# Tuning an antibody against GDP-mannose pyrophosphatase

The surface this antibody covers on GDP-mannose pyrophosphatase, from an Omnitrophica bacterium, consists of a polar loop, the helix that follows it and the neighbouring strands. Charged side chains lie beside small hydrophobic patches.

Target sequence: MKKRRVLKNIIKRRRIFNGRLIKLYSQRHRFPGGYIGDLEVVIHPGAVLIVPFLKRDKIILIRQYRPVINSYIWELPAGTLDKNESPAACAKRELIEETGYSADNYKRIGFIYPAPGYTTEKIFIFEARKLKKVEADKEEDEVIRPRVFYKKEIENLLKSGRIVDAKTICALRLARVI

Starting antibody Fv: VH: EVQLVQSGAEVKKPGASVKVSCKASGYTFTKYFIYWVRQAPGQGLEWIGEIYPPKSVGNFNEKFKSRATLTVDTSTSTAYLELSSLRSEDTAVYYCARMKDDYYWGQGTLVTVSS VL: DIQMTQSPSSLSASVGDRVTITCKASQNVDIYVAWFQQKPGKAPKGLIRSGSELLSGVPSRFSGSGSGTDFTLTISSLQPEDFATYYCQQLSDSPLTFGQGTKVEIK

In silico complex, binder last:
Amino acid sequence: MKKRRVLKNIIKRRRIFNGRLIKLYSQRHRFPGGYIGDLEVVIHPGAVLIVPFLKRDKIILIRQYRPVINSYIWELPAGTLDKNESPAACAKRELIEETGYSADNYKRIGFIYPAPGYTTEKIFIFEARKLKKVEADKEEDEVIRPRVFYKKEIENLLKSGRIVDAKTICALRLARVI
Amino acid sequence: EVQLVQSGAEVKKPGASVKVSCKASGYTFTKYFIYWVRQAPGQGLEWIGEIYPPKSVGNFNEKFKSRATLTVDTSTSTAYLELSSLRSEDTAVYYCARMKDDYYWGQGTLVTVSS
Amino acid sequence: DIQMTQSPSSLSASVGDRVTITCKASQNVDIYVAWFQQKPGKAPKGLIRSGSELLSGVPSRFSGSGSGTDFTLTISSLQPEDFATYYCQQLSDSPLTFGQGTKVEIK
């Protein structure tokens, strides 16, 4: 008889900081083998990242300003899940909002943990195909900088160190763009 | 208070089209997808599609893609489902729904297709 | 497309019984399963989101559990108003898909 209940390995969580994005906790945890220790955890609602194929060999990237590194970098469209938003809904919304395209087909191809040593963040990765241009929100379009790249261009940007966003590189590999 | 209020029941002949409305209130219409689901008599729930109101962009169940059109009017916070080339098996209650945060369903619109 | 298979398709129970309904997804849907209650002639009513979170106004006798492919709705002590049909739905992938329903009837 296997009457082993799933052990509740998280013994206690105490909130240390409640920021706009960063929800930091101290967590007492029961490890495999019975050791009990403390760690710091950033609780995150999750995110999506979309690989939007305009054509088989053409991908849309966005130019993203990242305040933390005070730089613009090339990224695939991505966004944090809203409260109680599903990954499929988020992917559809973020693609439209960040690129001005919609897609007829969305396929979830996997997920990644960007930094599981300290955050619960999980990034669901979608391919989007059969793209169509939607009517742009005039003010938002001026802020959003999408650009179409050929697969060859993306490979060259990677080799020259011009694509440095980890989730973008992972997703391009999972989608077999690179 | 969030509400989704649908248009009244319809009786149609085979081959006709029907347009069902869904008026939303109590929230920011442009922040939420509107889903369309139907239920044939004595049957389960079947997803038809959804629309993102800011861009009037729909996604469809492949089964309905050739016959269904989803639109919105953001000035009146109203979503529309149009289903063409109706058949007797399209007889169902048609629902609109919002499925983010809390879940809200319209009261349903009975569409009866009979000769 | 992800198929959602509910078990059982129907059951008979008495007031006060513990009722368990299961839902199996054909592919991993993480936690993104919702449960709905529907009474005859009425629109569906949300019960559970994200596998286990009770929606507003839902009695605490309802609970949801599971992740990945296997999900469970439990009614700890069945009440007269709980005789209805229950549906699971996955919201992880497109297209959205529902289970076939479980009818809970009075014994």
């Amino acid at each position: 008889m296997k009457k082993r209940r799933v052990l509740k390995n998280i013994i206690k969580r105490r909130r240390i900081f409640n920021g706009r994005l960063i929800k930091l906790y101290s967590q007492r945890h029961r490890f495999p083998g019975g050791y009990i220790g403390d760690l710091e955890v950033v609780i995150h609602p999750g995110a999506v990242l979309i690989v939007p194929f305009l054509k088989r060999d053409k991908i849309i990237l966005i130019r993203q300003y990242r305040p933390v590194i005070n730089s613009y970098i090339w990224e695939l469209p991505a966004g944090t899940l809203d409260k109680n938003e599903s990954p499929a809904a988020c992917a559809k919304r973020e693609l439209i909002e960040e690129t001005g395209y919609s897609a007829d087909n969305y396929k979830r191809i996997g997920f990644i943990y960007p930094a599981p040593g300290y955050t619960t963040e999980k990034i669901f990765i979608f391919e989007a195909r059969k793209l169509k241009k939607v009517e742009a929100d005039k003010e938002e379009d001026e802020v959003i900088r999408p650009r179409v790249f050929y697969k060859k261009e993306i490979e060259n940007l990677l080799k020259s160190g011009r694509i440095v966003d980890a989730k973008t590189i992972c997703a391009l590999r999972l989608a077999r763009v690179i | 208070e969030v509400q989704l209020v649908q248009s009244g029941a319809e009786v149609k002949k085979p081959g006709a089209s029907v347009k069902v409305s869904c008026k939303a209130s109590g929230y920011t219409f442009t922040k939420y997808f509107i889903y369309w689901v139907r239920q044939a008599p004595g049957q389960g729930l079947e997803w038809i599609g959804e629309i993102y109101p800011p861009k009037s962009v729909g996604n469809f169940n492949e089964k309905f893609k050739s016959r269904a059109t989803l639109t919105v009017d953001t000035s009146t916070s109203t979503a529309y489902l149009e289903l063409s080339s109706l058949r007797s098996e399209d007889t169902a209650v048609y629902y609109c729904a919002r499925m983010k945060d809390d879940y809200y369903w319209g009261q349903g619109t009975l569409v009866t297709v009979s000769s | 497309d992800i198929q959602m298979t509910q078990s059982p398709s129907s059951l008979s129970a008495s007031v006060g019984d513990r009722v368990t309904i299961t839902c199996k997804a054909s592919q991993n849907v993480d936690i993104y399963v919702a449960w709905f209650q529907q009474k005859p002639g009425k629109a569906p009513k949300g019960l559970i989101r994200s596998g286990s979170e009770l929606l507003s106004g839902v009695p605490s006798r309802f609970s949801g559990s599971g992740s990945g492919t296997d999900f469970t709705l439990t009614i700890s002590s069945l009440q007269p108003e709980d005789f209805a049909t229950y549906y699971c739905q996955q919201l992880s992938d497109s297209p959205l898909t529902f289970g076939q329903g479980t009818k809970v009837e009075i014994k």

The structures and every effect on binding described here are computed, not measured. H: and L: mark the antibody's heavy and light chains, each numbered sequentially, and residues without a prefix belong to the target. Each variant is made from the running best and compared with it.

## H:Met99 to Phe

With H:Met99 to Phe, the binder is predicted to engage the target more strongly than the starting design. Neither side chain holds a steady target contact from this spot in CDR-H3, so contacts do not explain the gain. The edit carries forward.

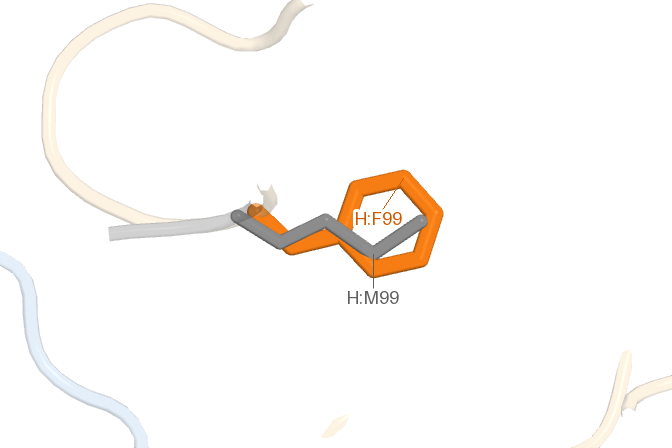
H:Met99 to Phe, with no target residue near enough to draw; close-ups show old side chains in gray, new ones in orange and target residues in blue. Here and below, any dashes link polar atoms that lie close in one sampled model; the discussion ignores those that don't recur across predictions.

## H:Lys100 to His and L:Asp93 to Glu

Predicted affinity following these edits turns out much lower. H:Lys100 forms a salt bridge with Asp82, and L:Asp93 with Arg108. Both bridges give way to hydrogen bonds with the target backbone, at Lys83 and Arg108 respectively. Histidine is shorter and mostly neutral, while glutamate moves its charge farther out, so either could spoil a charge pairing.

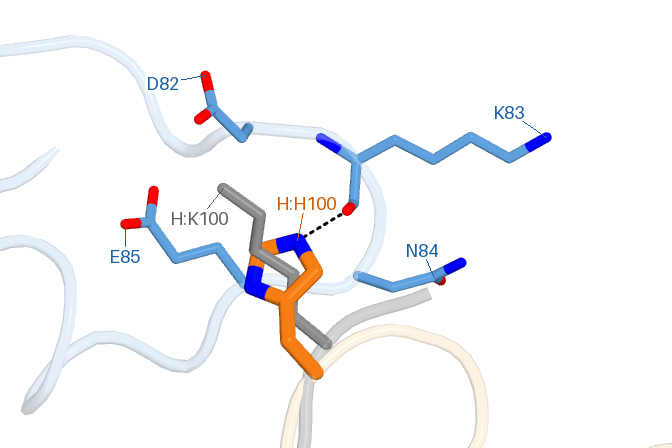
H:Lys100 to His beside Asp82, Lys83, Asn84 and Glu85.

## H:Phe33 to Val, H:Glu50 to Gly and H:Tyr52 to Phe

Under these edits, computed affinity drops sharply, and no reliable binding position emerges. The original residues hold the helix: H:Phe33 lies against Ala89, Lys92 and Arg93, H:Glu50 pairs with Lys92, and H:Tyr52 hydrogen-bonds to Glu97. Removing a ring, a charge and a hydroxyl together probably strips away too much of that grip.

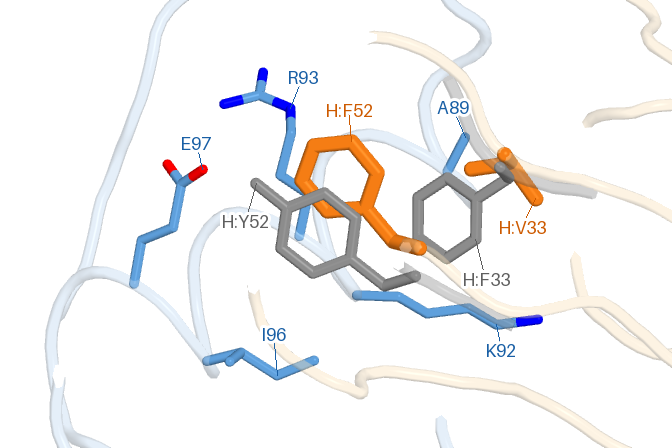
H:Phe33 to Val and H:Tyr52 to Phe, overlaid on the earlier pose near Ala89, Lys92, Arg93, Ile96 and Glu97.

## H:Phe99 to Trp, L:Ile31 to Thr and L:Leu91 to Phe

Carrying these edits, the binder is expected to attach far less firmly. L:Phe91, in CDR-L3, presses against Asn84 and Glu85 but lacks leucine's backbone hydrogen bond to Ser86. H:Trp99 gains a backbone bond to Asn84, and L:31 stays out of steady contact. The antibody shifts and H:Glu50 loses Lys92, perhaps because the larger rings crowd the loop.

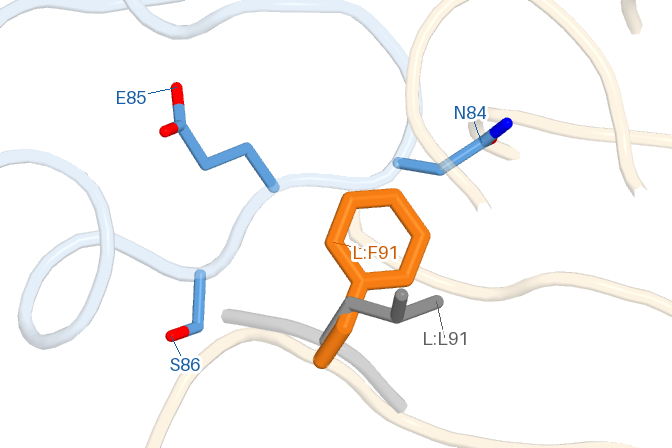
L:Leu91 to Phe near Asn84, Glu85 and Ser86, with the old binder overlaid on the new pose.

## H:Tyr35 to Arg

With H:Tyr35 to Arg, the design is predicted to be a weaker binder than the running best. The CDR-H1 tyrosine only grazes Ala89, whereas arginine reaches the backbone of Asn84. The antibody settles differently, and the salt bridge from H:Glu50 to Lys92 breaks. An extra positive charge may be unwelcome so near that pair.

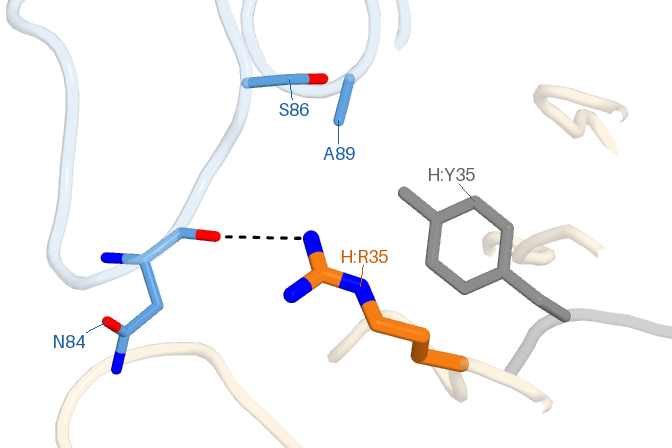
H:Tyr35 to Arg with Asn84, Ser86 and Ala89.

## H:Tyr52 to Lys and L:Ile31 to Tyr

This variant is predicted to engage the target far less strongly, and its placement becomes uncertain. L:Ile31 has no steady contact to lose, but H:Tyr52 in CDR-H2 rests on Arg93, Ile96 and Glu97. Lysine could in principle pair with Glu97, yet it lacks a flat ring and brings positive charge toward Arg93. The added bulk at L:31 may also contribute.

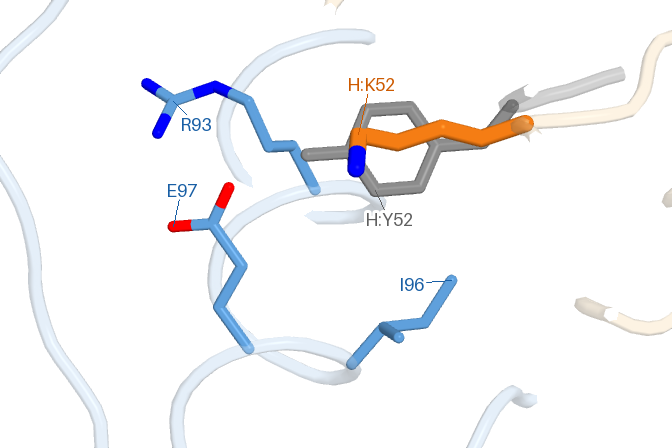
H:Tyr52 to Lys beside Arg93, Ile96 and Glu97.

## H:Gly58 to Ala and L:Ser92 to Asp

Modelled affinity following this pair comes out lower. H:58 goes from brushing Lys132 to no steady contact. In CDR-L3, L:Asp92 makes a salt bridge with Arg108, but serine's backbone hydrogen bond to Ala88 disappears, as does the bridge from L:Asp93 to Arg108. The adjacent acids appear to compete for the same arginine.

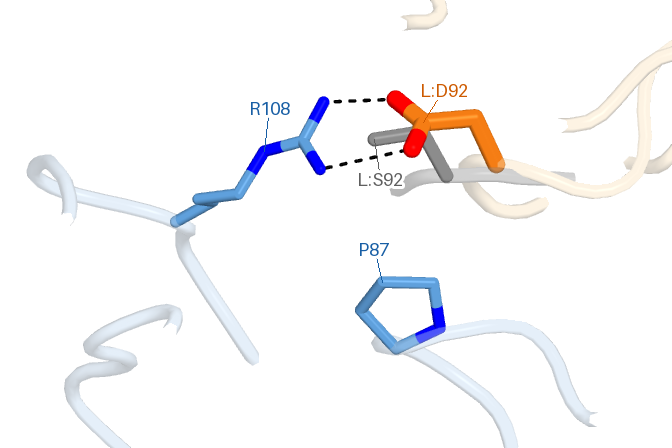
L:Ser92 to Asp next to Pro87 and Arg108.

## L:Arg49 to Leu and L:Ser92 to Met

Under these edits, predicted affinity moves upward. L:Met92 trades serine's hydrogen bonds for packing against Pro87, Arg108 and Phe124, a patch that plausibly suits a flexible, nonpolar side chain. In the framework, L:Leu49 leans on Asn84 as arginine did, without the charge. The credit cannot be divided, and both edits join the running best.

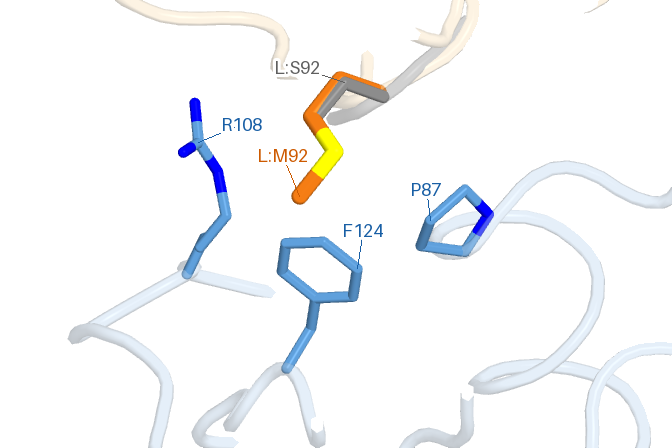
L:Ser92 to Met with Pro87, Arg108 and Phe124.

## H:Gly58 to Ala, L:Tyr32 to Phe and L:Asp93 to Asn

Carrying these edits, the binder is expected to attach more firmly. L:Phe32 in CDR-L1 keeps tyrosine's contacts with Leu81, Pro87 and Phe124, nonpolar partners that seem to have no need of a hydroxyl. L:Asn93 holds Arg108 through a hydrogen bond in place of a salt bridge, and H:Ala58 makes no steady contact. Elsewhere, L:Glu53 gains a salt bridge with Lys83. All three edits are kept, their separate effects unknown.

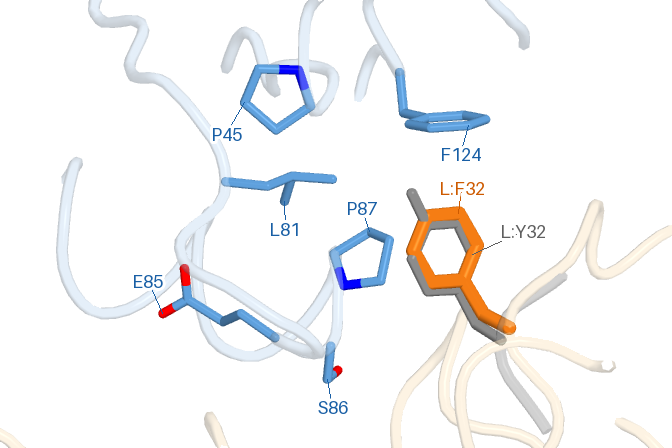
L:Tyr32 to Phe among Pro45, Leu81, Glu85, Ser86, Pro87 and Phe124.

## H:Phe33 to Ala, H:Phe99 to Met and L:Leu49 to Tyr

This combination is expected to be a much weaker binder than the running best. Alanine at H:33 gives up the ring's packing on Ala89 and Lys92, and H:99 returns to the methionine that fared less well earlier. L:Tyr49 still touches Asn84, but H:Tyr103 and L:Ser50 lose their hydrogen bonds to that residue. Both helix and loop seem less well held.

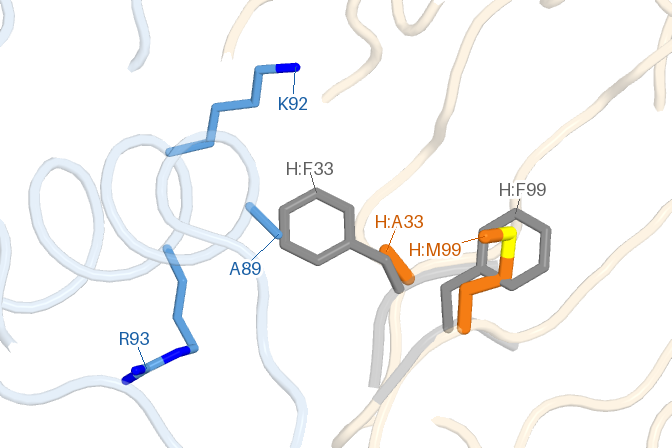
H:Phe33 to Ala and H:Phe99 to Met, with Ala89, Lys92 and Arg93.

## H:Val57 to Thr, H:Phe99 to His and L:Leu91 to Trp

The variant is predicted to engage the target much less strongly than the running best. H:Thr57 keeps valine's contacts with Ile96, Ser102 and Val134, though it brings a hydroxyl to a largely nonpolar spot. H:His99 reaches Glu85 and the Ser86 backbone, and L:Trp91 spreads over Asn84 to Ser86. Meanwhile, H:Tyr103 loses its bond to Asn84. The added contacts may reflect crowding more than fit.

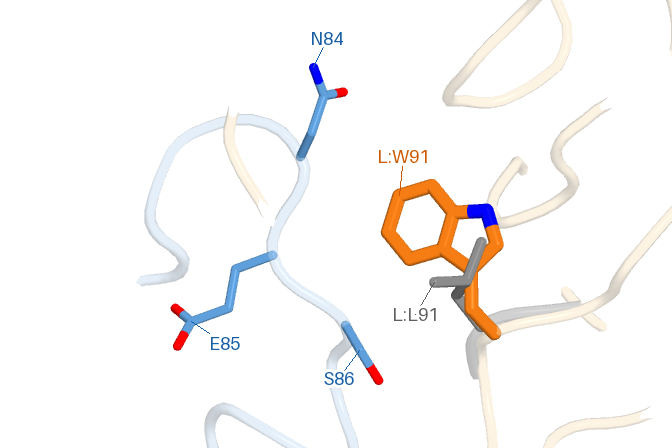
L:Leu91 to Trp against Asn84, Glu85 and Ser86.

## H:Lys100 to Phe and L:Phe32 to Gln

Computed affinity following these edits is far lower, with no dependable pose. Phenylalanine cannot replace the CDR-H3 lysine's salt bridge to Asp82, and glutamine puts a polar group where a ring met Leu81, Pro87 and Phe124. Either mismatch could be responsible.

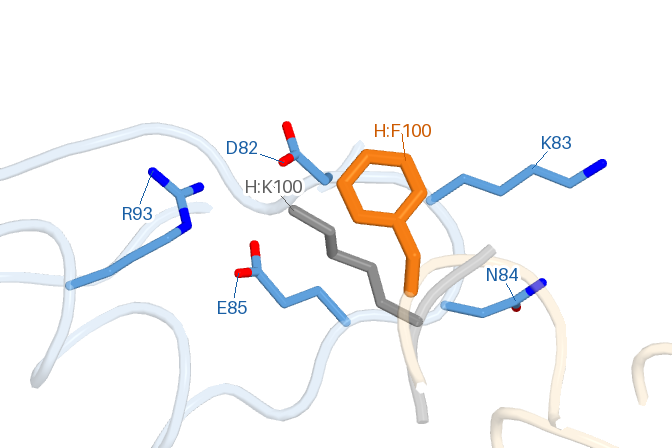
H:Lys100 to Phe, overlaid on the earlier pose near Asp82, Lys83, Asn84, Glu85 and Arg93.

## L:Ser50 to Thr

Under L:Ser50 to Thr, predicted affinity hardly moves. This CDR-L2 residue keeps its hydrogen bond to Asn84 and adds some packing there, while H:Lys65 loses its salt bridge to Asp104. Either small hydroxyl side chain seems adequate, and the running best retains serine.

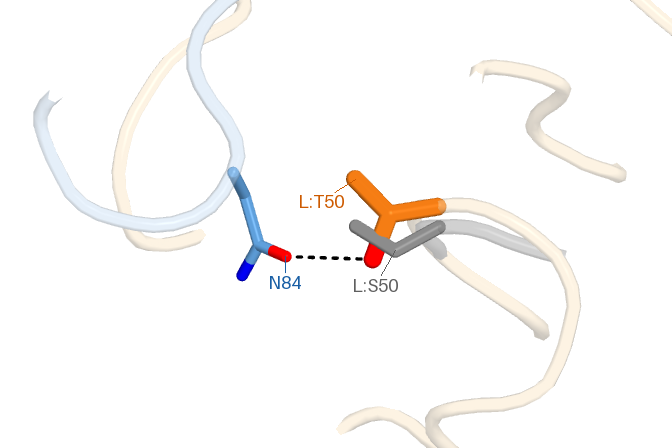
L:Ser50 to Thr beside Asn84.

## L:Phe32 to Tyr, L:Leu91 to Val and L:Met92 to Glu

Carrying these edits, the binder is expected to hold on far less firmly. L:Val91 preserves the contacts with Ser86, but L:Tyr32 no longer touches Leu81. L:Glu92 forms a salt bridge with Arg108 while giving up Pro87, Phe124 and the backbone bond to Ala88. Thinner coverage of the hydrophobic patch is a likely contributor.

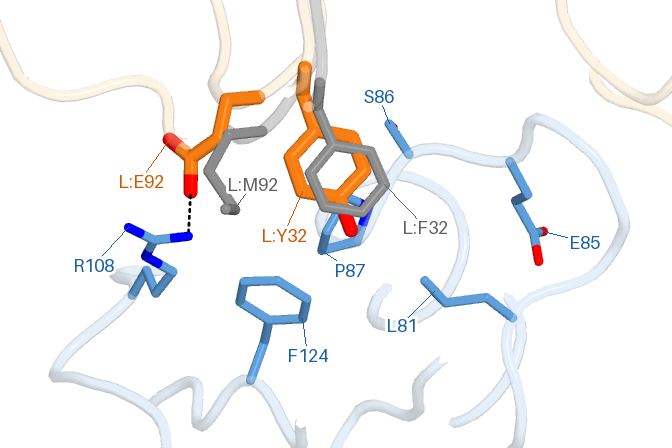
L:Phe32 to Tyr and L:Met92 to Glu, with Leu81, Ser86, Pro87, Arg108 and Phe124.

## H:Pro54 to Ala, L:Met92 to Asp and L:Asn93 to Ser

With these edits, the design is predicted to be a weaker binder than the running best. H:54 has no steady contact before or after. L:Asp92 swaps methionine's packing for a salt bridge to Arg108, and the shorter L:Ser93 loses asparagine's hold on that arginine. The new charge pair apparently fails to cover the losses.

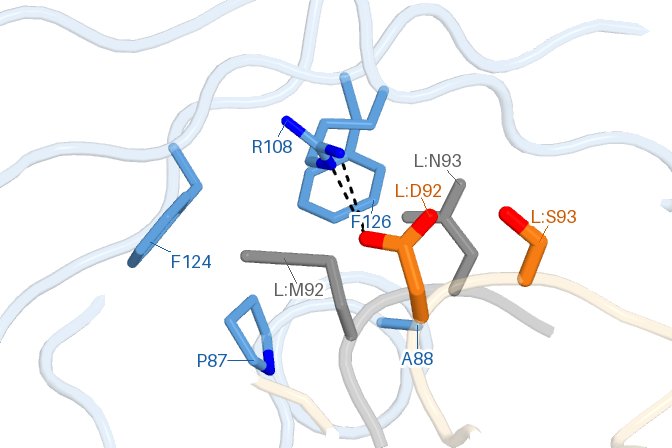
L:Met92 to Asp and L:Asn93 to Ser near Pro87, Ala88, Arg108, Phe124 and Phe126.

## L:Met92 to Asp

The L:Met92 to Asp variant is predicted to engage the target less strongly. Aspartate again pairs with Arg108 at the expense of the Pro87 and Phe124 contacts and the backbone bond to Ala88. This isolates the edit, and with L:93 neutral, competing acids cannot be the explanation. The position seems to reward nonpolar packing over a salt bridge.

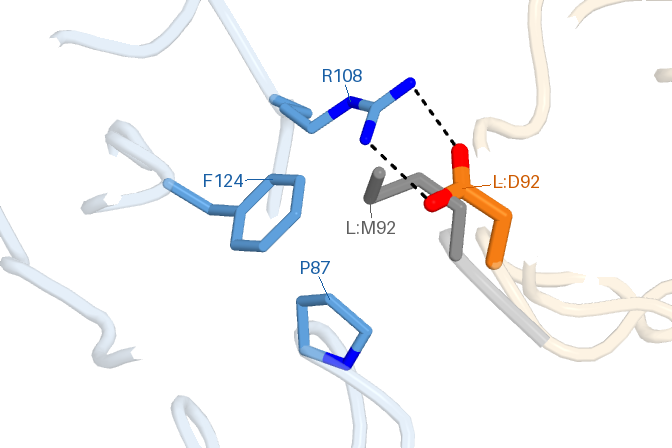
L:Met92 to Asp with Pro87, Arg108 and Phe124.

## H:Phe99 to Tyr and L:Leu49 to Phe

Predicted affinity following this pair turns out much lower. H:Tyr99 loses phenylalanine's faint contact with Asn84 and Ser86, while L:Phe49 extends from Asn84 onto Glu85 and Ser86. As in the variant with tyrosine at L:49, L:Ser50 loses Asn84 and L:Glu53 loses Lys83. A ring here may push the loop from its polar partners, though both variants also alter H:99.

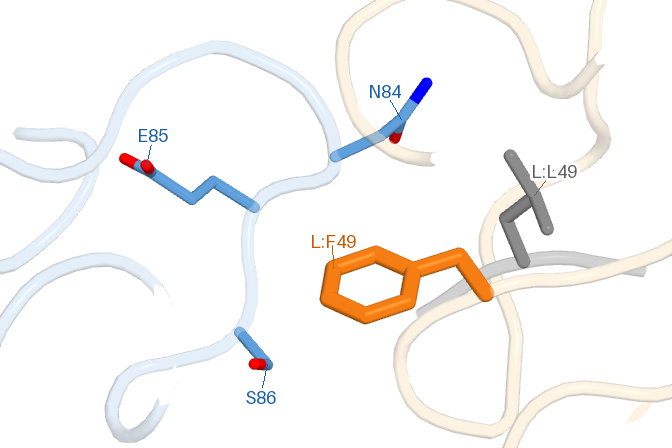
L:Leu49 to Phe against Asn84, Glu85 and Ser86.

## What this target wants from a binder

The best design overall combines H:Gly58 to Ala, H:Met99 to Phe, L:Tyr32 to Phe, L:Arg49 to Leu, L:Ser92 to Met and L:Asp93 to Asn. It is predicted to bind much more strongly than the starting antibody, with a confidently modelled interface.

Final sequence: VH: EVQLVQSGAEVKKPGASVKVSCKASGYTFTKYFIYWVRQAPGQGLEWIGEIYPPKSVANFNEKFKSRATLTVDTSTSTAYLELSSLRSEDTAVYYCARFKDDYYWGQGTLVTVSS VL: DIQMTQSPSSLSASVGDRVTITCKASQNVDIFVAWFQQKPGKAPKGLILSGSELLSGVPSRFSGSGSGTDFTLTISSLQPEDFATYYCQQLMNSPLTFGQGTKVEIK

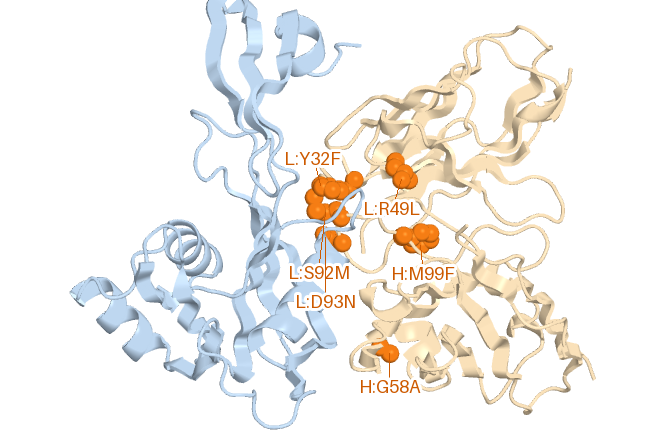
The final complex, with the target in pale blue, the binder in pale orange and side chains that differ from the start as orange spheres.

On the helix, the predictions favor aromatic rings at H:33 and H:52, with the H:Tyr52 hydroxyl reaching Glu97 and H:Glu50 pairing with Lys92. Around Pro87 and Phe124, they favor nonpolar side chains, namely L:Phe32 and L:Met92, with neutral L:Asn93 sufficing for Arg108.

Along the loop, they favor H:Lys100 opposite Asp82, a small hydroxyl at L:50 for Asn84, and leucines at L:49 and L:91. Phenylalanine is preferred at H:99 despite having little direct contact.

The predictions argue against an acid at L:92 and arginine at H:35. They also discourage rings at L:49 or L:91 and the loss of rings at H:33 or H:52, although that evidence comes only from combined edits. On this surface, a new contact is worth weighing against the ones it displaces.